Side-chain edits in a nanobody directed at a Rhodomicrobium head decoration protein

The site posed a problem of mixed chemistry: a binder had to cover nonpolar valine and leucine side chains while accommodating nearby arginines, lysines, glutamates and a histidine. All structures and outcomes described here were computed, and none was confirmed by experiment.

Target, the Rhodomicrobium head decoration protein: MTVFHEGRHPGAYIVGEVEYLSRETVTFASGAVVEPGTVVARVTASEKYVPLDPSKNDGSQTADGISFGHVDASAADAVGVITERLTAVSAAELLWPAGITEAQKTAALTALRAKHIKAR

Starting nanobody: QVQLVESGGGLVQTGGSLRLSCAASGRTSSIDVVGWFRQAPGKEREFVSSIDLSGGSTFYANSVKGRFTISRDNAKNTVYLQMNSLKAEDTAVYYCAAELLSGEYYDGGRRNIYWGQGTQVTVSS

The two are predicted to dock like this:
Amino acid sequence: MTVFHEGRHPGAYIVGEVEYLSRETVTFASGAVVEPGTVVARVTASEKYVPLDPSKNDGSQTADGISFGHVDASAADAVGVITERLTAVSAAELLWPAGITEAQKTAALTALRAKHIKAR
Amino acid sequence: QVQLVESGGGLVQTGGSLRLSCAASGRTSSIDVVGWFRQAPGKEREFVSSIDLSGGSTFYANSVKGRFTISRDNAKNTVYLQMNSLKAEDTAVYYCAAELLSGEYYDGGRRNIYWGQGTQVTVSS
């Protein structure tokens, strides 16, 4: 039986962190609604955050964090919070772009591990 | 439980160097990552550097990259922060913190991070 829940809760993917010191407030670029647990990347030129997109070459192809909460950037840039460092996370709770391959997930998890964000 | 004691702080001139130590005791085998944080007067505590004890990988805040080096001595259960080319803005109380390998509960509660008491670093011109 499938039970539909309300939207994802902030931080549901977190197994352990260094309190607020593991998180950062960032700007999400216009164009998406971002759910808690979404793997996100930083666009190099603008320094704004977007959902991970392995097909890009502007920085959004490299995982840089995980959205802590819901961020509605559909119509304009929006401020949101990410897990940026020093966090143990549940691999099963992470949200990935459609069509991502296992190799691309592994690359993203490796990039997150370099910031000591470690999936279990 | 894990106890952390920082040492090695002191007064140093701009351009100088200090090495901080974070000595761990207690259930040290449960420690996954050790981090250094700092807090200047009137400011919030901020991340400095961290080391993953399982693989030895290191990570640095941009403000210290190239000047600070985090390392470990597993035999002594000690993590070090070598601080070179010190600047006035590095003046702060430096804290180490240990994040536990297990994501489960300890000591009857939900505690996965342990802090030291801090050591003062003062950089004078």

Residues were numbered sequentially along each chain, without an antibody numbering scheme. Every edit was made in the binder, and each variant was built on and compared with the incumbent, the best design up to that point. Initially, the binder's framework residues F37, R45, F47 and W115 covered a patch formed by target V18, L21, R85 and L86, while CDR2 faced target R113, K115, H116 and K118.

Once the binder acquired G55D, the complex was predicted to be more stable. This CDR2 glycine had made no consistent contact, whereas the aspartate formed a salt bridge with target R113. An additional carboxylate probably suited this basic end of the site. The edit was carried forward.

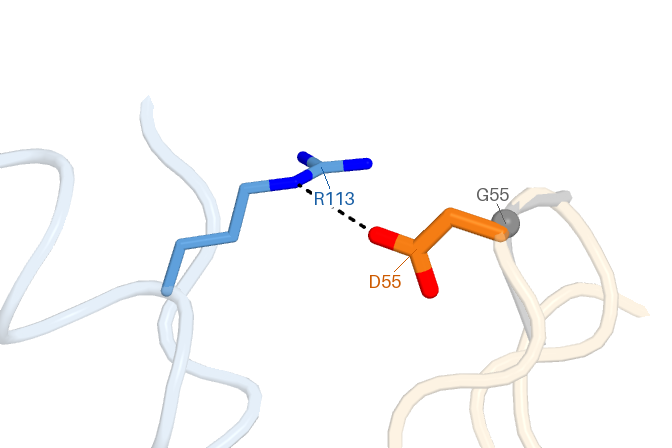
G55D beside target R113, with the old side chain in gray, the new one in orange and target residues in blue. Here and below, any dashes link polar atoms that lie close in one sampled model; some don't hold up in repeat predictions, and the text doesn't count them.

When D32T was introduced into the incumbent, predicted binding declined sharply. In CDR1, D32 had paired with target K118, a charge interaction that neutral threonine could not reproduce. The variant could not be placed on the target with confidence, so the lost pairing was only a possible cause.

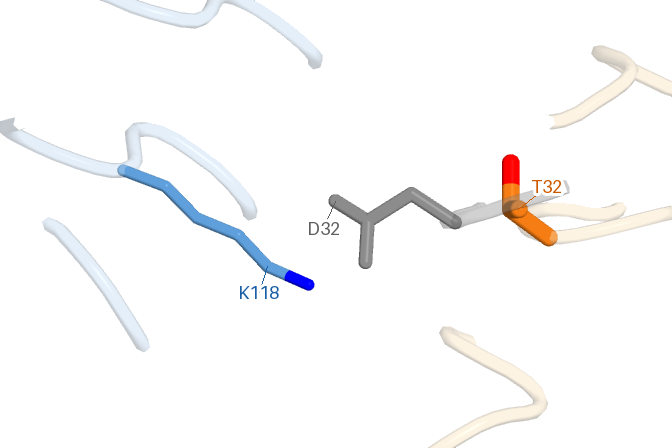
D32T, shown with target K118.

The change D52T was computed to be strongly destabilizing for binding. This CDR2 aspartate had formed salt bridges with target R113 and K118 and rested against H116. No reliable binding arrangement emerged with threonine, which suggested that the basic cluster needed a carboxylate here.

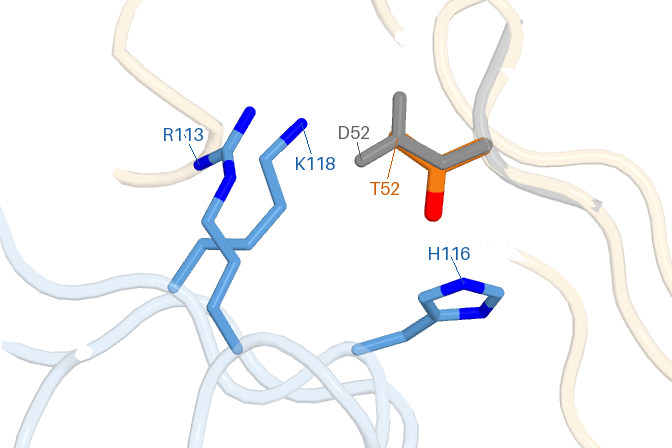
D52T laid onto the earlier design's pose, with target R113, H116 and K118.

With S57P introduced, the predicted verdict was severe impairment. S57 of CDR2 had hydrogen-bonded to target H116 through both backbone and side chain. Proline lacks a hydroxyl and an amide hydrogen and restricts loop geometry, and any of these might explain why the binder's placement became uncertain.

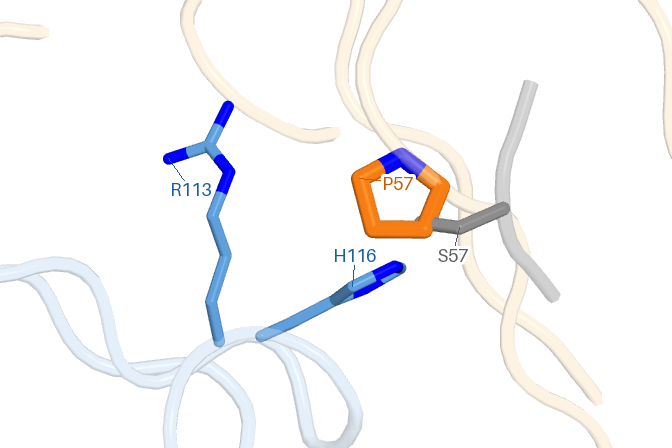
S57P near target R113 and H116.

As for R111L, modelled binding got better. Neither residue at this CDR3 position touched the target consistently, so the effect appeared indirect. Binder L100 gained packing against target V18 and L86, and L101 against L86, while the D32–K118 and D52–R113 salt bridges and the contact of F37 with V18 disappeared (binder residue first in each pair). The loop may have settled differently over the nonpolar patch. This variant became the incumbent.

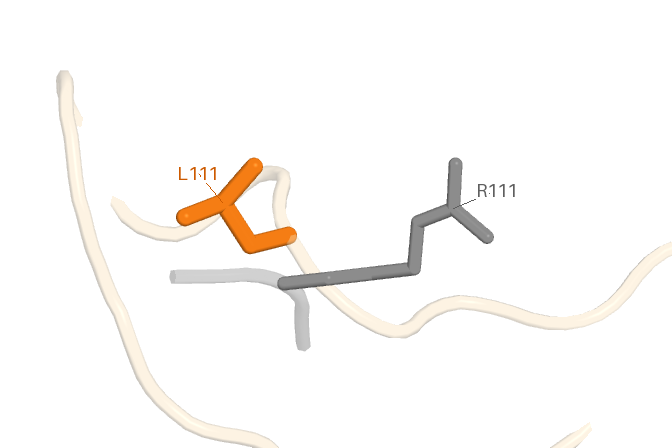
R111L, with no target residue close enough to be drawn.

After the binder acquired L101Y+S102D+R110Q, the complex was predicted to be much less stable. In CDR3, L101 had lain against target L86, T87 and K118 and hydrogen-bonded through its backbone to R120, but Y101 kept none of these contacts. D102 lost the serine's marginal contact with R120, and Q110 grazed V15 where the arginine had grazed E17. Binder L100 also left the nonpolar patch. The two salt bridges returned, evidently without compensating, and no single edit could be blamed from this variant.

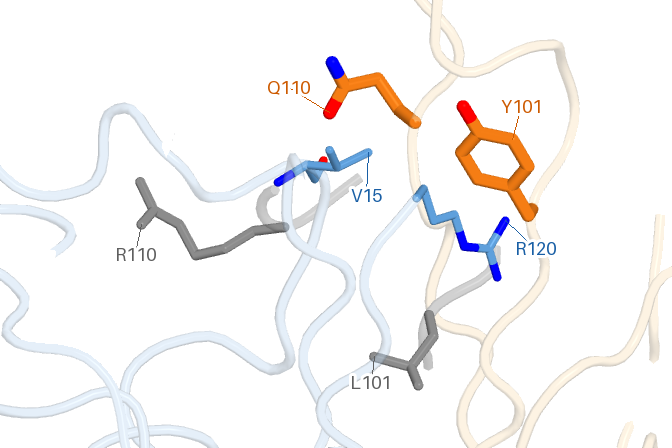
L101Y and R110Q with target V15 and R120, the old binder laid onto the new pose.

When L101I+Y105N+R110T was introduced, predicted binding declined. I101 only brushed target A88, K118 and R120, lacking the leucine's packing and backbone hydrogen bond. N105 gave up the tyrosine's packing on target V15 and G16, and T110 made no lasting contact. Binder L111 reached G16, but the overall loss of CDR3 packing plausibly outweighed it.

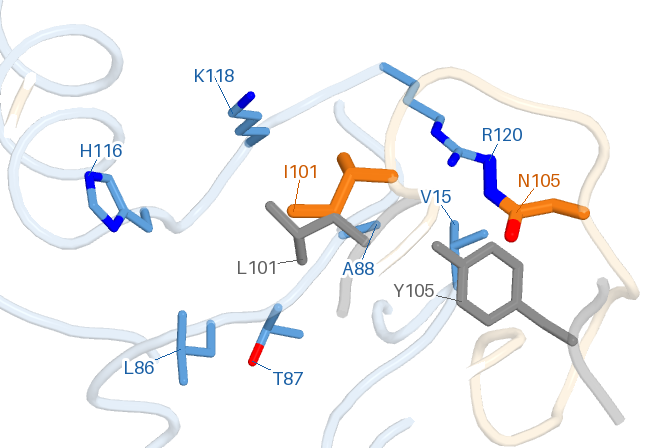
L101I and Y105N with target V15, L86, T87, A88, H116, K118 and R120.

On its own, L101Y was computed to be destabilizing for binding. The tyrosine again failed to take over the leucine's contacts, while binder L100 released target V18 and L86 and Y105 released V15. The salt bridges of D32 and D52 reappeared. In this background, the edit seemed to disturb the seating of the loop beyond its own position.

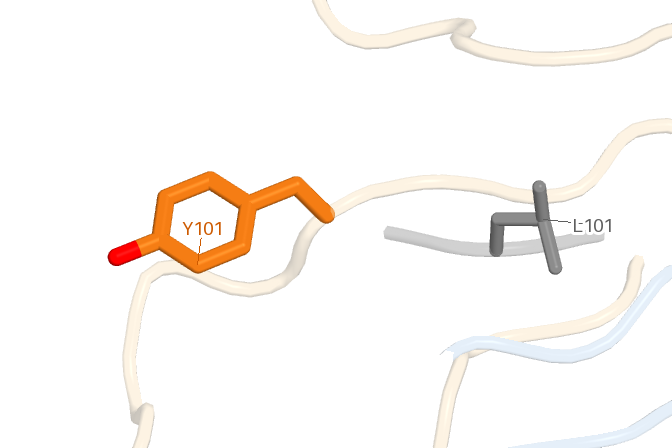
L101Y with the old binder laid onto the new pose and no target residue near enough to be drawn.

With S102D alone, the predicted verdict was impairment. The serine had been at the edge of contact with target R120, and the aspartate formed no salt bridge with it. Binder L100 and L101 lost their packing on L86, and L100 on V18, although D32 and D52 regained their pairings. A nearby target arginine was apparently insufficient reason to add an acid.

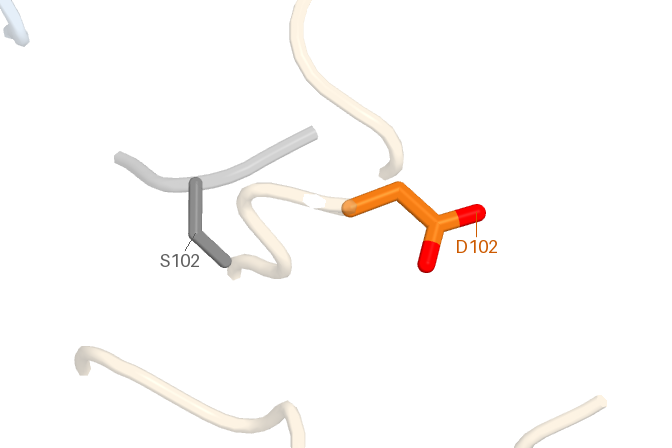
S102D with the old binder laid onto the new pose, without any target residue in drawing range.

In the case of R110D, modelled binding got far worse. The arginine had only skimmed target E17, yet with aspartate, which made no stable contact, the binder shifted on the target. The same L100 and L101 packing was lost and the same salt bridges returned. Reversing the charge near target E17 and E19 may have introduced repulsion.

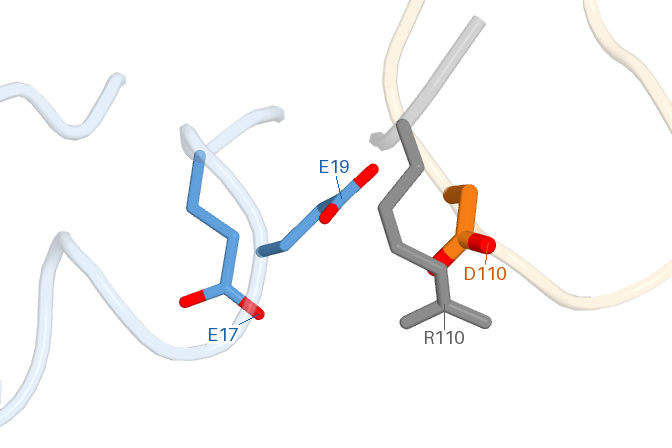
R110D with target E17 and E19.

Once the binder acquired E99L+L101Y+S102D, the complex was predicted to be more stable. E99 in CDR3 had made no consistent contact, whereas L99 packed on target V18 and L86, which binder L100 vacated. Y101 now lay against target L86, T87, A88 and K118, hydrogen-bonded to the backbone of H116 and retained the backbone bond to R120. D102 remained out of contact. Elsewhere, binder L111 packed on G16 and formed a backbone-to-backbone hydrogen bond with E17, framework E44 met Y20, and Y105 left V15.

Because L101Y and S102D had each been unfavorable alone, the result showed a dependence on context. Leucine at 99 may have anchored the loop on the nonpolar patch and allowed the tyrosine to settle, although E99L was never tested separately. All three edits were carried forward.

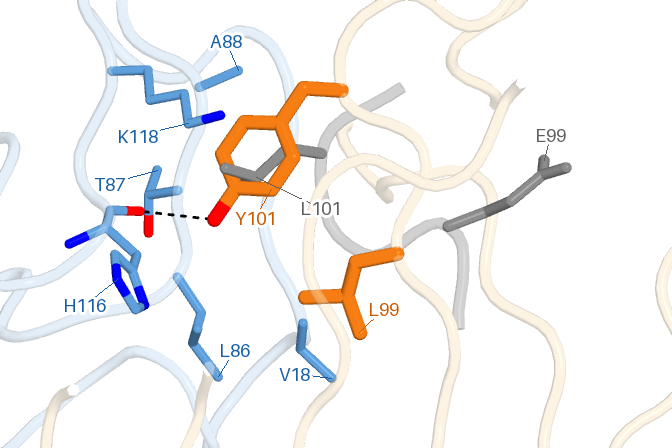
L101Y and E99L with target V18, L86, T87, A88, H116 and K118.

When I51F was introduced, predicted binding held about steady. Both side chains at this CDR2 position made only glancing contact with target H116, so the larger ring seemed to add no useful surface. The incumbent was retained.

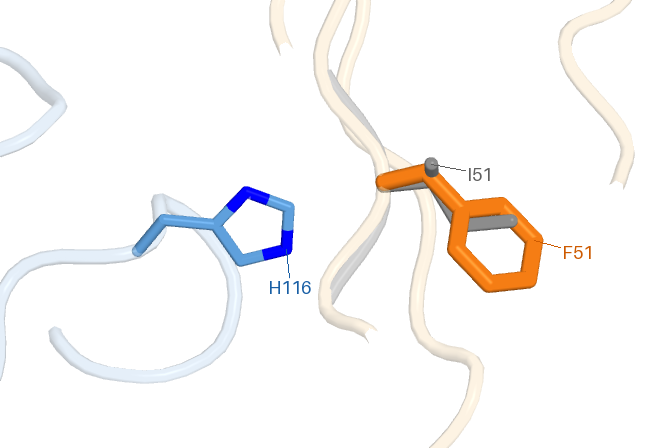
I51F near target H116.

The combination S54E+F59V+L99S was computed to be strongly destabilizing. In CDR2, E54 formed salt bridges with target R113 and K118, where serine had merely approached R113. However, V59 packed on K115 and H116 without the phenylalanine's reach to E84 and R85, and S99 lost the leucine's hold on V18 and L86. Binder Y101 also withdrew from L86 and T87. The new charge pairs probably could not repay the lost packing, though the edits were not separated.

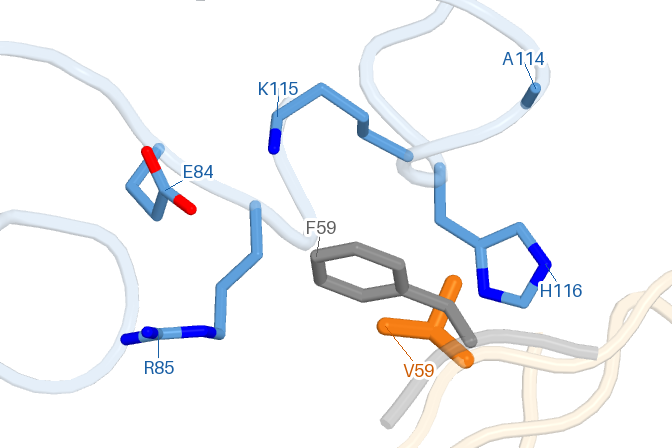
F59V with target E84, R85, A114, K115 and H116.

With S57A+R110D+L111V, the predicted verdict was impairment. A57 kept the backbone hydrogen bond to target H116 but lost the one made by the hydroxyl. R110, which in this incumbent packed and formed a salt bridge with target E19, gave way to an aspartate that only brushed V15 and G16. V111 still touched G16 but lost the packing and backbone bond with E17, and binder G109 lost its own backbone bond to E17. Weakening at both H116 and the acidic loop could account for the decline.

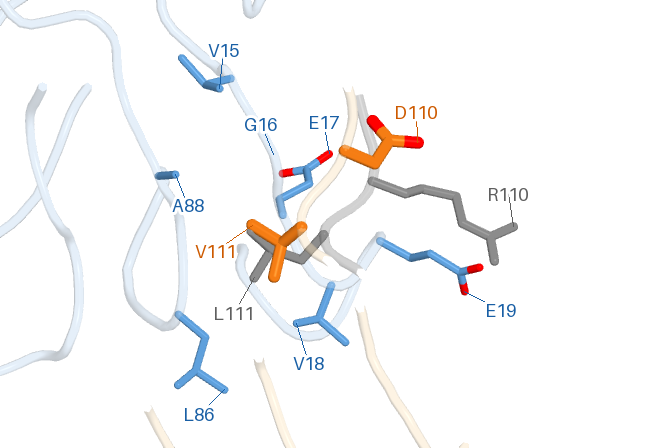
L111V and R110D with target V15, G16, E17, V18, E19, L86 and A88.

Turning to S50H+R110A+L111Q, modelled binding got far worse. In CDR2, H50 packed on target L86 and K115 and bonded to the K115 backbone, replacing the serine's hydrogen bond to H116. Binder D52 lost its packing on H116 and S57 its backbone bond, perhaps through crowding by the larger ring. A110 could not maintain the salt bridge with E19, and Q111 lost contact with G16 and E17. Individual contributions remained unresolved.

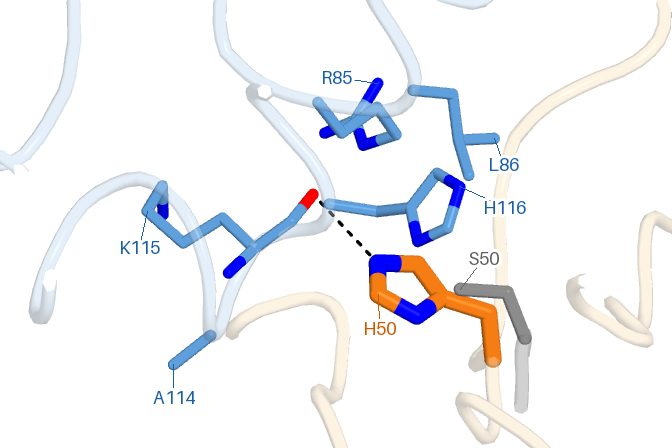
S50H with target R85, L86, A114, K115 and H116.

The best design overall carried G55D+E99L+L101Y+S102D+R111L. It was predicted to bind far better than the starting nanobody, with a confidently modelled interface.

Final nanobody: QVQLVESGGGLVQTGGSLRLSCAASGRTSSIDVVGWFRQAPGKEREFVSSIDLSDGSTFYANSVKGRFTISRDNAKNTVYLQMNSLKAEDTAVYYCAALLYDGEYYDGGRLNIYWGQGTQVTVSS

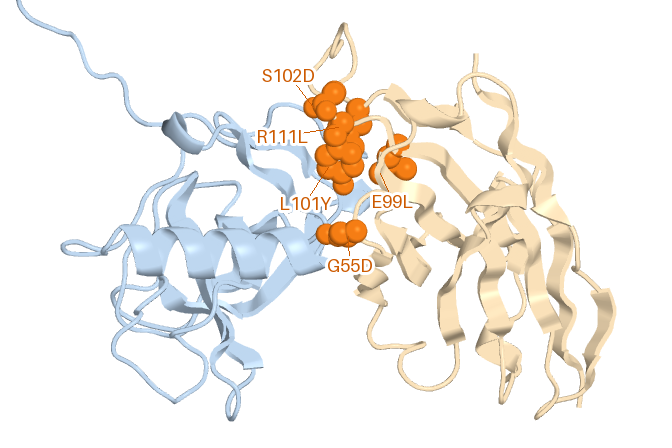
The final complex, with the target in pale blue, the binder in pale orange and side chains differing from the start as orange spheres.

Taken together, the predictions favored nonpolar cover of target V18, L21 and L86, supplied by binder L99 and I113 with framework F37, R45, F47 and W115. Aromatic F59 extended the packing to target E84, R85 and K115, while Y101 was favored only in the company of L99 and D102. Around target R113, H116 and K118, the preferred binder residues were acids at 52 and 55 and small hydrogen-bonding serines at 50 and 57. D32 was also best retained, although its salt bridge was absent from the final model. Along the target's acidic loop, the models favored binder R110 opposite E19 and L111 against G16 and E17, with backbone pairing from positions 109 and 111. They disfavored threonine at 32 or 52, proline at 57, an acid at 110, and combinations that gained salt bridges while surrendering packing on the nonpolar patch.